A strand edge offers a binder backbone hydrogen bonds, but the helices beside it ask for more specific chemistry, because their surfaces mix greasy side chains with charged ones. A nanobody has to satisfy both at this site on a DUF2325 domain-containing protein from Bacillota. All structures and outcomes here are computed, with each effect judged by comparing predicted interfaces, and nothing is measured.

Target sequence: MSVVIIGGHERMERIYKDTGKKHGCKVKVFTKMQGNLMKRIGNPDYIVTFTDVVSHKLLDMTMKISRKKNIPNLRCHNSSLQALENALMEVKSNAKVNSLKKNQI

Starting nanobody: QVQLVESGGGVVQPGRSLRLSCAASGSTSSILSMGWYRQAPGKQRELVASILIYIGETNYADSVKGRFTISRDNSKNTMYLQMNSLKPEDTAVYYCYAVPLFTNYDYDYDEDKYWGQGTQVTVSS

Folding the sequences together gives this model.
């Protein structure tokens, strides 16, 4: 399962990546705006966006990308490690439910 | 369109137990997780316990580990919180919550939960 993490503190980027690996996720992290963000984000299964520490430009572009590519984007007002743990548990649960509903056909 | 109804709160002496219930109704097939927050007077709301419905994993605040147990009735949309060895600091309003399935490009984890009305737990001698 691929996840892109947007925002949060730059000093936490390694910790965010390591936490995602602990949950069995392939993770990319962008804490600040970068050129060609649409291409760099790619087509992850989920986006997790920290809104407490994020530039307006990065947030706005992320929302545009997620809408255009129809990628689920879970916004969290808290960028702590515990908040990321909680968010990833919900993302995993969401993926499980979507799998079950897809198989009901 | 999920409705949550808590029950089981009350006034008890320190060291005693209570069991909270949270019954879910409505569009319950799209609930990812359920749990409890609590809020004591003058304090911020804090997560107490949660359960991931389809994975079955549980999570507890450090302050309640070993004393509280969250569980779910498999045949009902009802979640329980068994609270053992209650302490005065457990005194709070306990709110049941549920996290819905998100399939859209925009889901607010902090604002889009379903909430019950709350049930008072008072631990006092």
């Amino acid at each position: 399962m691929s996840v892109v993490i947007i925002g949060g503190h730059e000093r936490m980027e390694r910790i965010y990546k390591d936490t995602g690996k602990k949950h069995g996720c392939k993770v990319k992290v962008f804490t600040k705006m970068q050129g060609n963000l649409m291409k760099r984000i790619g087509n992850p299964d989920y986006i997790v966006t920290f809104t407490d520490v994020v530039s307006h430009k990065l947030l706005d572009m992320t929302m545009k990308i997620s809408r255009k590519k129809n990628i689920p984007n879970l916004r969290c007002h808290n960028s702590s490690l515990q908040a990321l743990e909680n968010a990833l548990m919900e993302v995993k649960s969401n993926a499980k439910v979507n799998s079950l509903k897809k198989n009901q056909i | 369109q999920v409705q949550l109804v808590e029950s089981g709160g009350g006034v008890v002496q320190p060291g005693r137990s209570l069991r909270l219930s949270c019954a879910a109704s409505g569009s319950t097939s799209s609930i990812l997780s359920m749990g409890w927050y609590r809020q004591a007077p003058g304090k911020q709301r804090e997560l107490v316990a949660s359960i991931l419905i389809y994975i079955g994993e549980t999570n507890y605040a450090d302050s309640v580990k070993g004393r509280f147990t969250i569980s779910r009735d498999n045949s009902k949309n009802t979640m329980y919180l068994q609270m053992n060895s209650l302490k005065p600091e457990d005194t709070a309003v306990y709110y049941c919550y549920a996290v819905p399935l998100f399939t859209n490009y925009d889901y607010d984890y902090d604002e889009d939960k379903y909430w019950g009305q709350g049930t008072q737990v008072t631990v006092s001698s």

Residues are numbered sequentially along each chain. At the outset, the nanobody's CDR3 pairs with the target strand around Asn73 and Arg75, while CDR1 and CDR2 lean on the helix carrying Glu90 and Ser93. Every replacement is in the nanobody, and each variant is compared with the reference, the best design so far.

The first variant combines F102L and Y109F. Phe102 rests on the target's Tyr46, Leu74, Glu90, Val91 and Asn94, and Tyr109 on its Leu74, Cys76, Asn86 and Glu90. Predicted binding is about the same, so neither is kept. Leu102 retains only Leu74 and Asn94 of its partners, while Phe109 adds the target's Ala87. A loss and a gain may be cancelling.

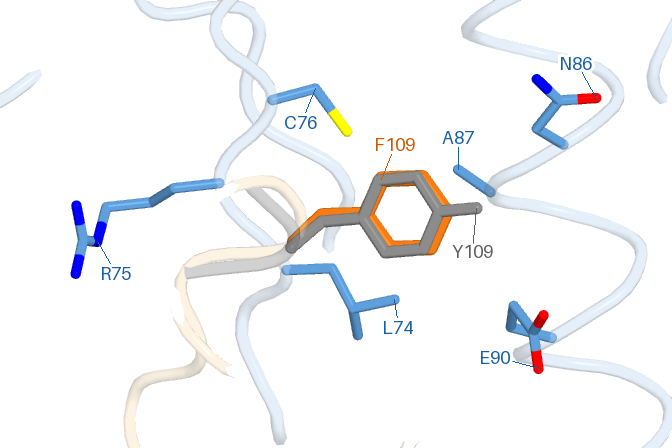
Y109F beside target Leu74, Cys76, Ala87 and Glu90, with the old side chain gray, the new one orange and target residues blue. In every panel, a dashed line is a polar contact in that particular model; the text counts only contacts that most of the models share.

Y54E comes with E111L. Tyr54 in CDR2 lies on the target's Lys96, Val97 and Leu100, whereas Glu111 only grazes its His77. The modelled interaction holds level, and the reference stands. Glu54 touches the target's Val97 and Lys101, and Leu111 stays peripheral. Salt bridges appear elsewhere as hydrogen bonds from CDR1 vanish, perhaps an even trade.

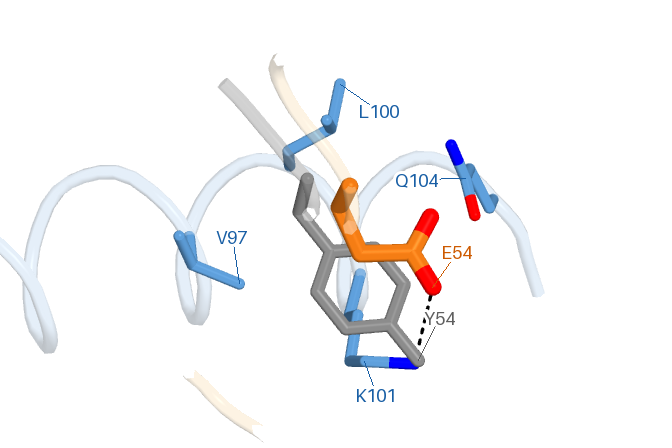
Y54E near target Val97, Leu100 and Lys101, with the earlier binder overlaid on the new pose.

I55Q and Y107H alter two loops. Ile55 contacts the target's Lys92 and Ser93, and Tyr107 covers its Leu74 while pairing through the backbone with Asn73 and Arg75. By the model, this variant is far less likely to bind, and it is dropped. It has no reliable pose to inspect. Both replacements put polar groups where there was nonpolar packing, and either could be responsible.

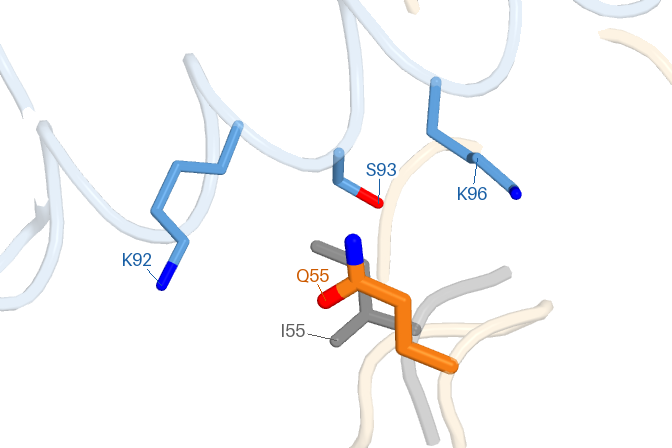
I55Q near target Lys92, Ser93 and Lys96, overlaid on the reference's pose.

Next, Y54E is paired with Y109F, again replacing the tyrosines that lie on the target's Val97 and Leu74 respectively. This variant is predicted to bind better and becomes the reference. Glu54 forms a salt bridge with the target's Lys101, and Phe109 extends its packing to Ala87 and Val91. A ring without a hydroxyl plausibly suits this largely nonpolar patch, though the variant cannot divide the credit.

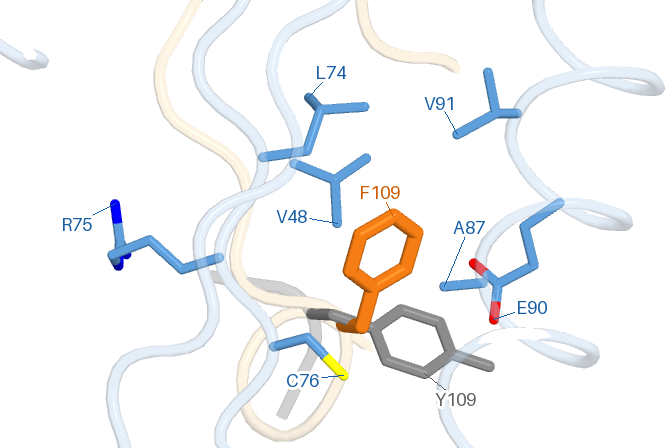
Y109F among target Leu74, Cys76, Ala87, Glu90 and Val91.

F102Y adds a hydroxyl to a ring that now sits on the target's Tyr46, Leu74 and Asn94. The model sees no real difference, and Phe102 stays. Tyrosine packs against the same three residues, which suggests that the hydroxyl is tolerated but has little to offer.

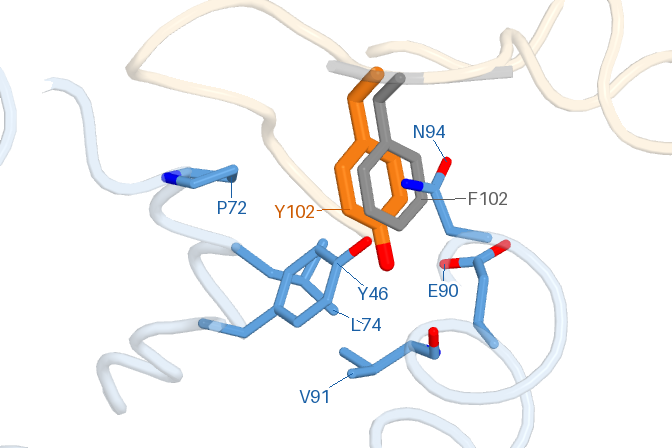
F102Y beside target Tyr46, Leu74 and Asn94.

T103S and Y107E both fall in CDR3. Thr103 merely brushes the target's Asn98, while Tyr107 lies on its Leu74 and now hydrogen-bonds to Glu90. The modelled interaction gets much weaker, with no dependable pose, and the pair is discarded. Glutamate is the likelier culprit, since it would put a negative charge between a leucine and another acid.

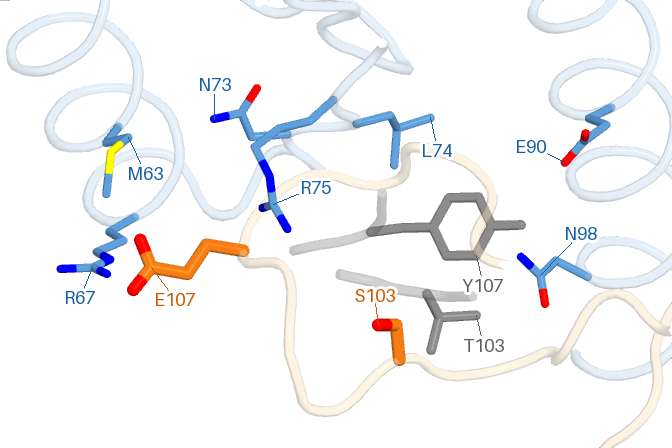
Y107E and T103S with target Leu74, Arg75, Glu90 and Asn98, overlaid on the reference's pose.

T103K and Y107L change the same two residues, the threonine near the target's Asn98 and the tyrosine over its Leu74. The result is predicted to bind far worse and is set aside, as the model cannot place it with confidence. Histidine, glutamate and leucine at 107 have now all accompanied a collapse. That points to a need for tyrosine's large ring, although each came with a second replacement.

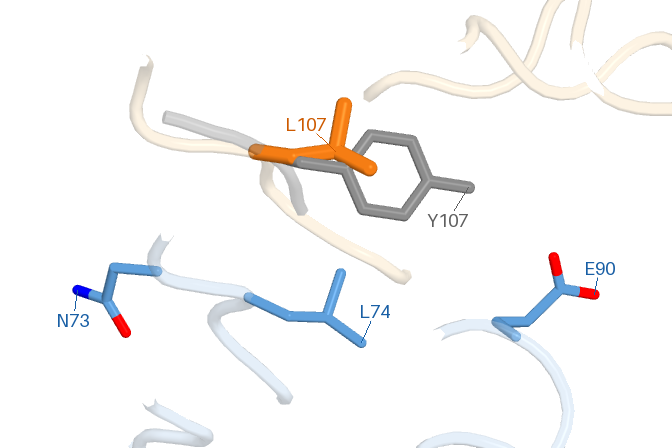
Y107L near target Asn73, Leu74 and Glu90.

L52P replaces a CDR2 leucine that touches the target's Ser93. The variant is much more likely to bind, by the model, and takes over as the reference. Pro52 still touches only Ser93, but the pose shifts. The binder's Ser33 gains packing on Ser93 and a hydrogen bond to the target's Asn94, while its Glu54 loses the salt bridge. Proline's compact, rigid ring may let the nanobody settle differently against the helix.

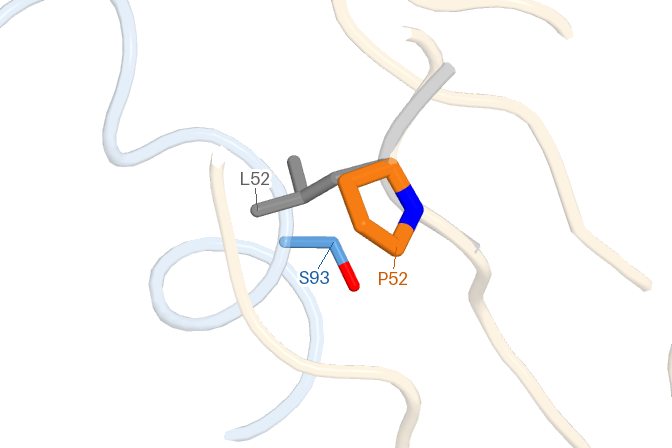
L52P beside target Ser93, with the earlier binder overlaid on the new pose.

I55L and Y105W follow. Ile55 now meets the target's Ala95 and Lys96, and Tyr105 its Asn70, Ile71 and Pro72. Predicted binding hardly moves, and neither is retained. Leu55 adds a backbone hydrogen bond to Ala95, and Trp105 hydrogen-bonds to Asn70 and reaches the target's Val97 and Lys101. These extra contacts bring no evident benefit.

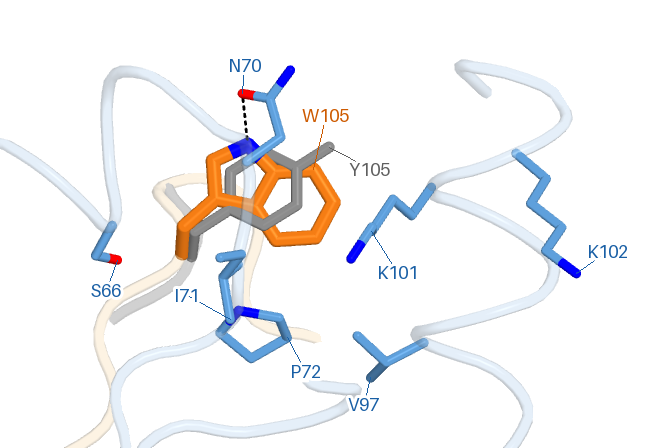
Y105W among target Asn70, Pro72, Val97 and Lys101.

P52V is combined with D108K. Pro52 rests on the target's Ser93, and Asp108 forms a salt bridge with its Arg75 and a hydrogen bond with His77. The modelled interaction weakens sharply, so the reference is unchanged. Lys108 puts a positive charge beside Arg75, and the pose shifts, costing the binder's Ser33 its recent contacts. Repulsion and the loss of proline probably both contribute.

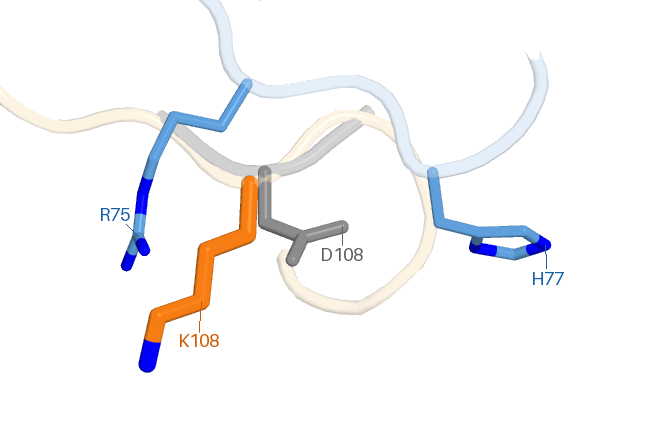
D108K next to target Arg75 and His77.

D108S and F109Y alter the aspartate that holds the target's Arg75 and His77 and the phenylalanine on its Leu74, Cys76, Ala87 and Glu90. This variant is predicted to bind worse and is not kept. Ser108 scarcely reaches Arg75, while Tyr109 preserves the ring's contacts and adds the target's Asn86. The lost salt bridge, the added hydroxyl or both could be the cost.

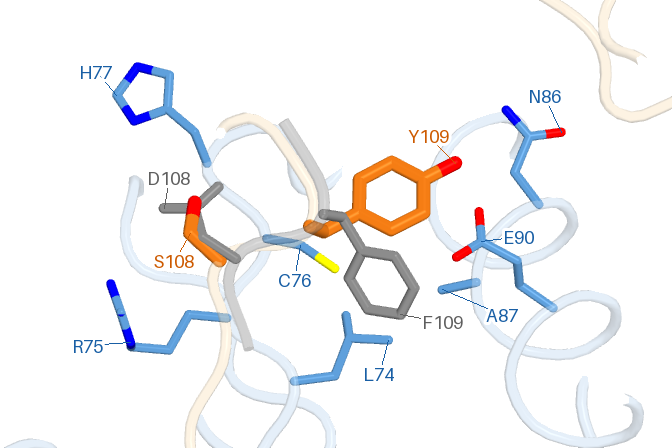
F109Y and D108S with target Leu74, Arg75, Cys76, His77 and Glu90.

Y105W on its own enlarges the ring lying on the target's Asn70, Ile71 and Pro72. By the model, binding is about as likely as before, and tyrosine remains. Tryptophan again reaches the target's Val97 and Lys101 and keeps the backbone bond to Asn73, so either aromatic seems to serve.

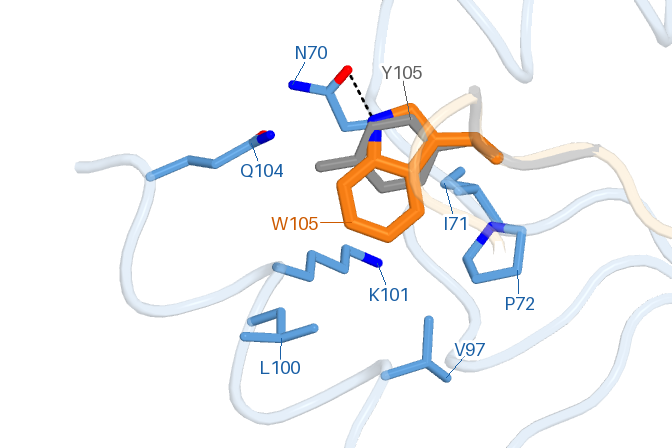
Y105W near target Asn70, Pro72, Val97, Lys101 and Gln104.

L32P and D112P introduce two prolines. Leu32 in CDR1 packs against the target's Asn94, Lys96 and Val97, while Asp112 is only just in touch with its Arg75. Predicted binding is far worse, no trustworthy pose emerges, and both are dropped. Proline restricts the backbone and removes its hydrogen-bond donor, which could distort either loop.

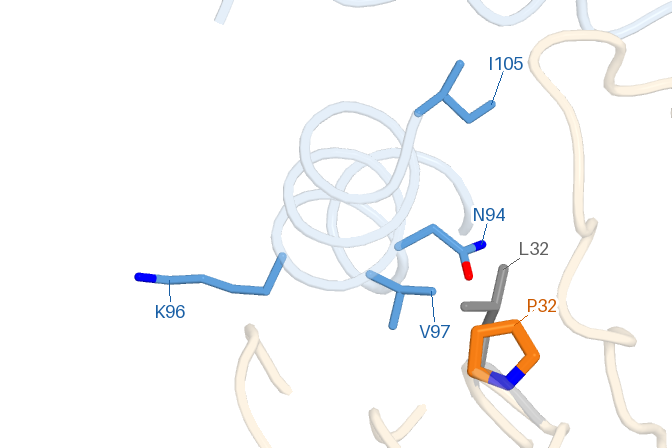
L32P near target Asn94, Lys96 and Val97.

D106W and D112Y exchange two acids for aromatics. Asp106 has a salt bridge with the target's Arg75, which Asp112 only skims. The modelled interaction gets stronger, making this the new reference. Trp106 spreads over the target's Leu59, Met63, Asn73 and Arg75, whereas Tyr112 finds no lasting contact. Covering that nonpolar surface probably outweighs the salt bridge, though an indirect effect of Tyr112 remains possible.

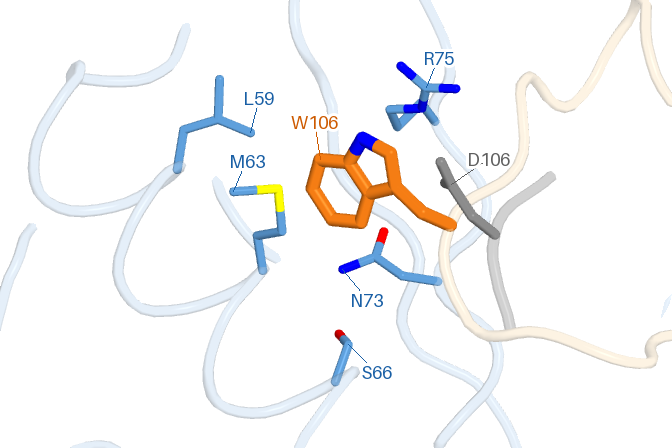
D106W against target Leu59, Met63, Asn73 and Arg75.

F109Y alone restores the hydroxyl to a ring that sits on the target's Leu74, Cys76, Asn86, Ala87 and Glu90. The variant is predicted to bind far worse, so Phe109 stays. Tyr109 gains a hydrogen bond to Glu90, but the binder's Phe102 loses its packing on the target's Tyr46, Pro72 and Leu74. Accommodating the hydroxyl seems to unsettle the loop, so a new hydrogen bond need not be a net gain.

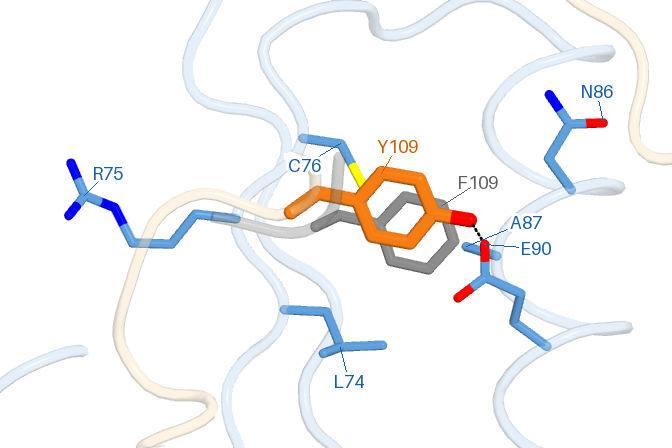
F109Y beside target Leu74, Cys76, Asn86, Ala87 and Glu90.

E57D and K113R both conserve charge. Glu57 forms a salt bridge with the target's Lys92, and Lys113 another with its Glu90. The model finds this variant less likely to bind, and it is discarded. Arg113 maintains its bridge, but Asp57 keeps only the packing and backbone bonds. Being one carbon shorter, aspartate probably cannot reach the lysine's charge.

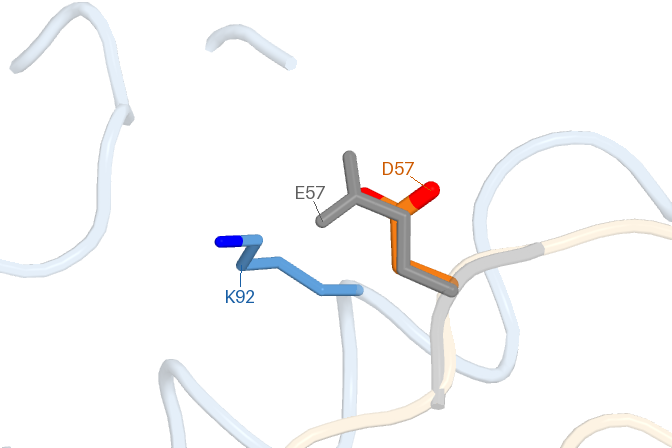
E57D beside target Lys92.

L101M arrives with D108N. Leu101 has no consistent target contact, and Asp108 now engages only the target's His77, by packing and a hydrogen bond. The modelled interaction is essentially unchanged, as is the reference. Met101 brushes the target's Ser99, and Asn108 its Arg75. With the salt bridge already absent, the charge at 108 appears dispensable in this design.

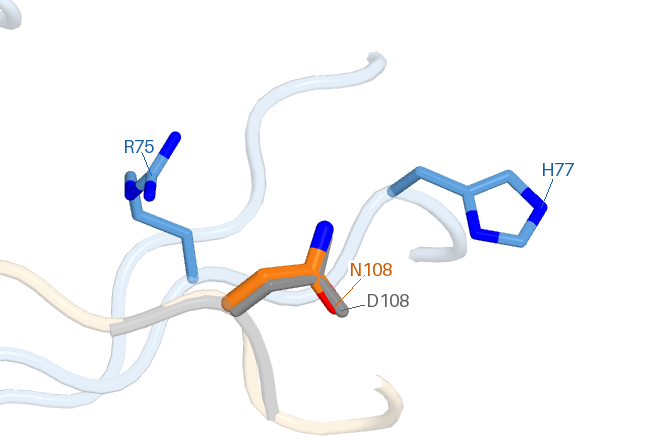
D108N near target Arg75 and His77.

Y105L removes a ring that now packs on the target's Ser66 and Arg67. It is predicted to bind worse, and Tyr105 is retained. Leu105 keeps the backbone bond to the target's Asn73 but lies on Asn70 and Pro72 instead, and the binder's Phe102 and Tyr107 both lose contact with Pro72. Since tryptophan was tolerated, a broad aromatic here may help position the rest of the loop.

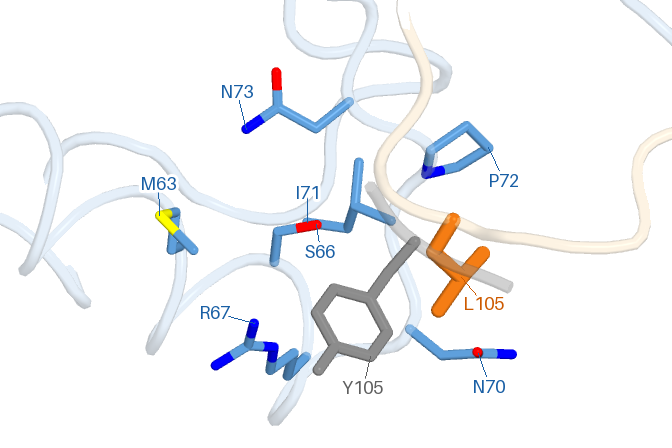
Y105L among target Ser66, Arg67, Asn70, Pro72 and Asn73.

The best design overall carries L52P, Y54E, D106W, Y109F and D112Y. Its interface is modelled with confidence, and it is predicted to bind far better than the starting nanobody.

Final nanobody: QVQLVESGGGVVQPGRSLRLSCAASGSTSSILSMGWYRQAPGKQRELVASIPIEIGETNYADSVKGRFTISRDNSKNTMYLQMNSLKPEDTAVYYCYAVPLFTNYWYDFDEYKYWGQGTQVTVSS

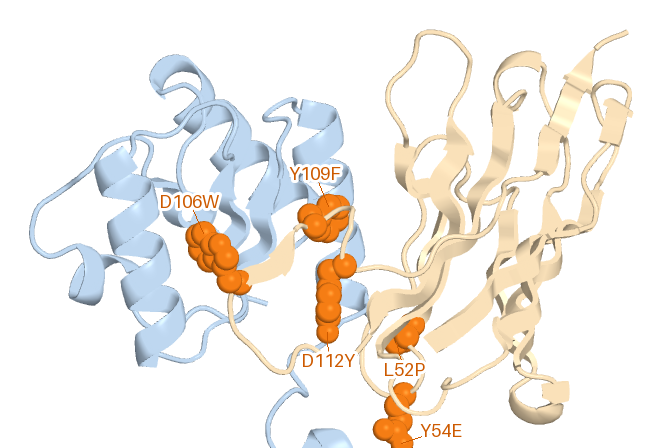
The whole final complex, with the target pale blue, the binder pale orange and the side chains that differ from the start as orange spheres.

For this target, the predictions favor a CDR3 that pairs with the strand at Asn73 and Arg75 and surrounds it with aromatics. That means phenylalanine at binder position 109 over the target's Leu74, Cys76 and Ala87, tyrosine at 107, either tyrosine or tryptophan at 105, and probably tryptophan at 106 over Leu59 and Met63. Position 102 accepts phenylalanine or tyrosine. Along the helix, they favor proline at 52 beside the target's Ser93, a glutamate at 57 long enough to reach its Lys92, and a positive residue at 113 facing its Glu90. The binder's framework also contributes, with Tyr37 and Leu47 meeting the target's Asn86 and Glu90.

The predictions argue most clearly against a hydroxyl on the ring at 109 and leucine at 105. On the less certain evidence of paired replacements, they also discourage giving up Tyr107, placing a positive charge at 108 next to the target's Arg75, and introducing prolines at 32 and 112 together.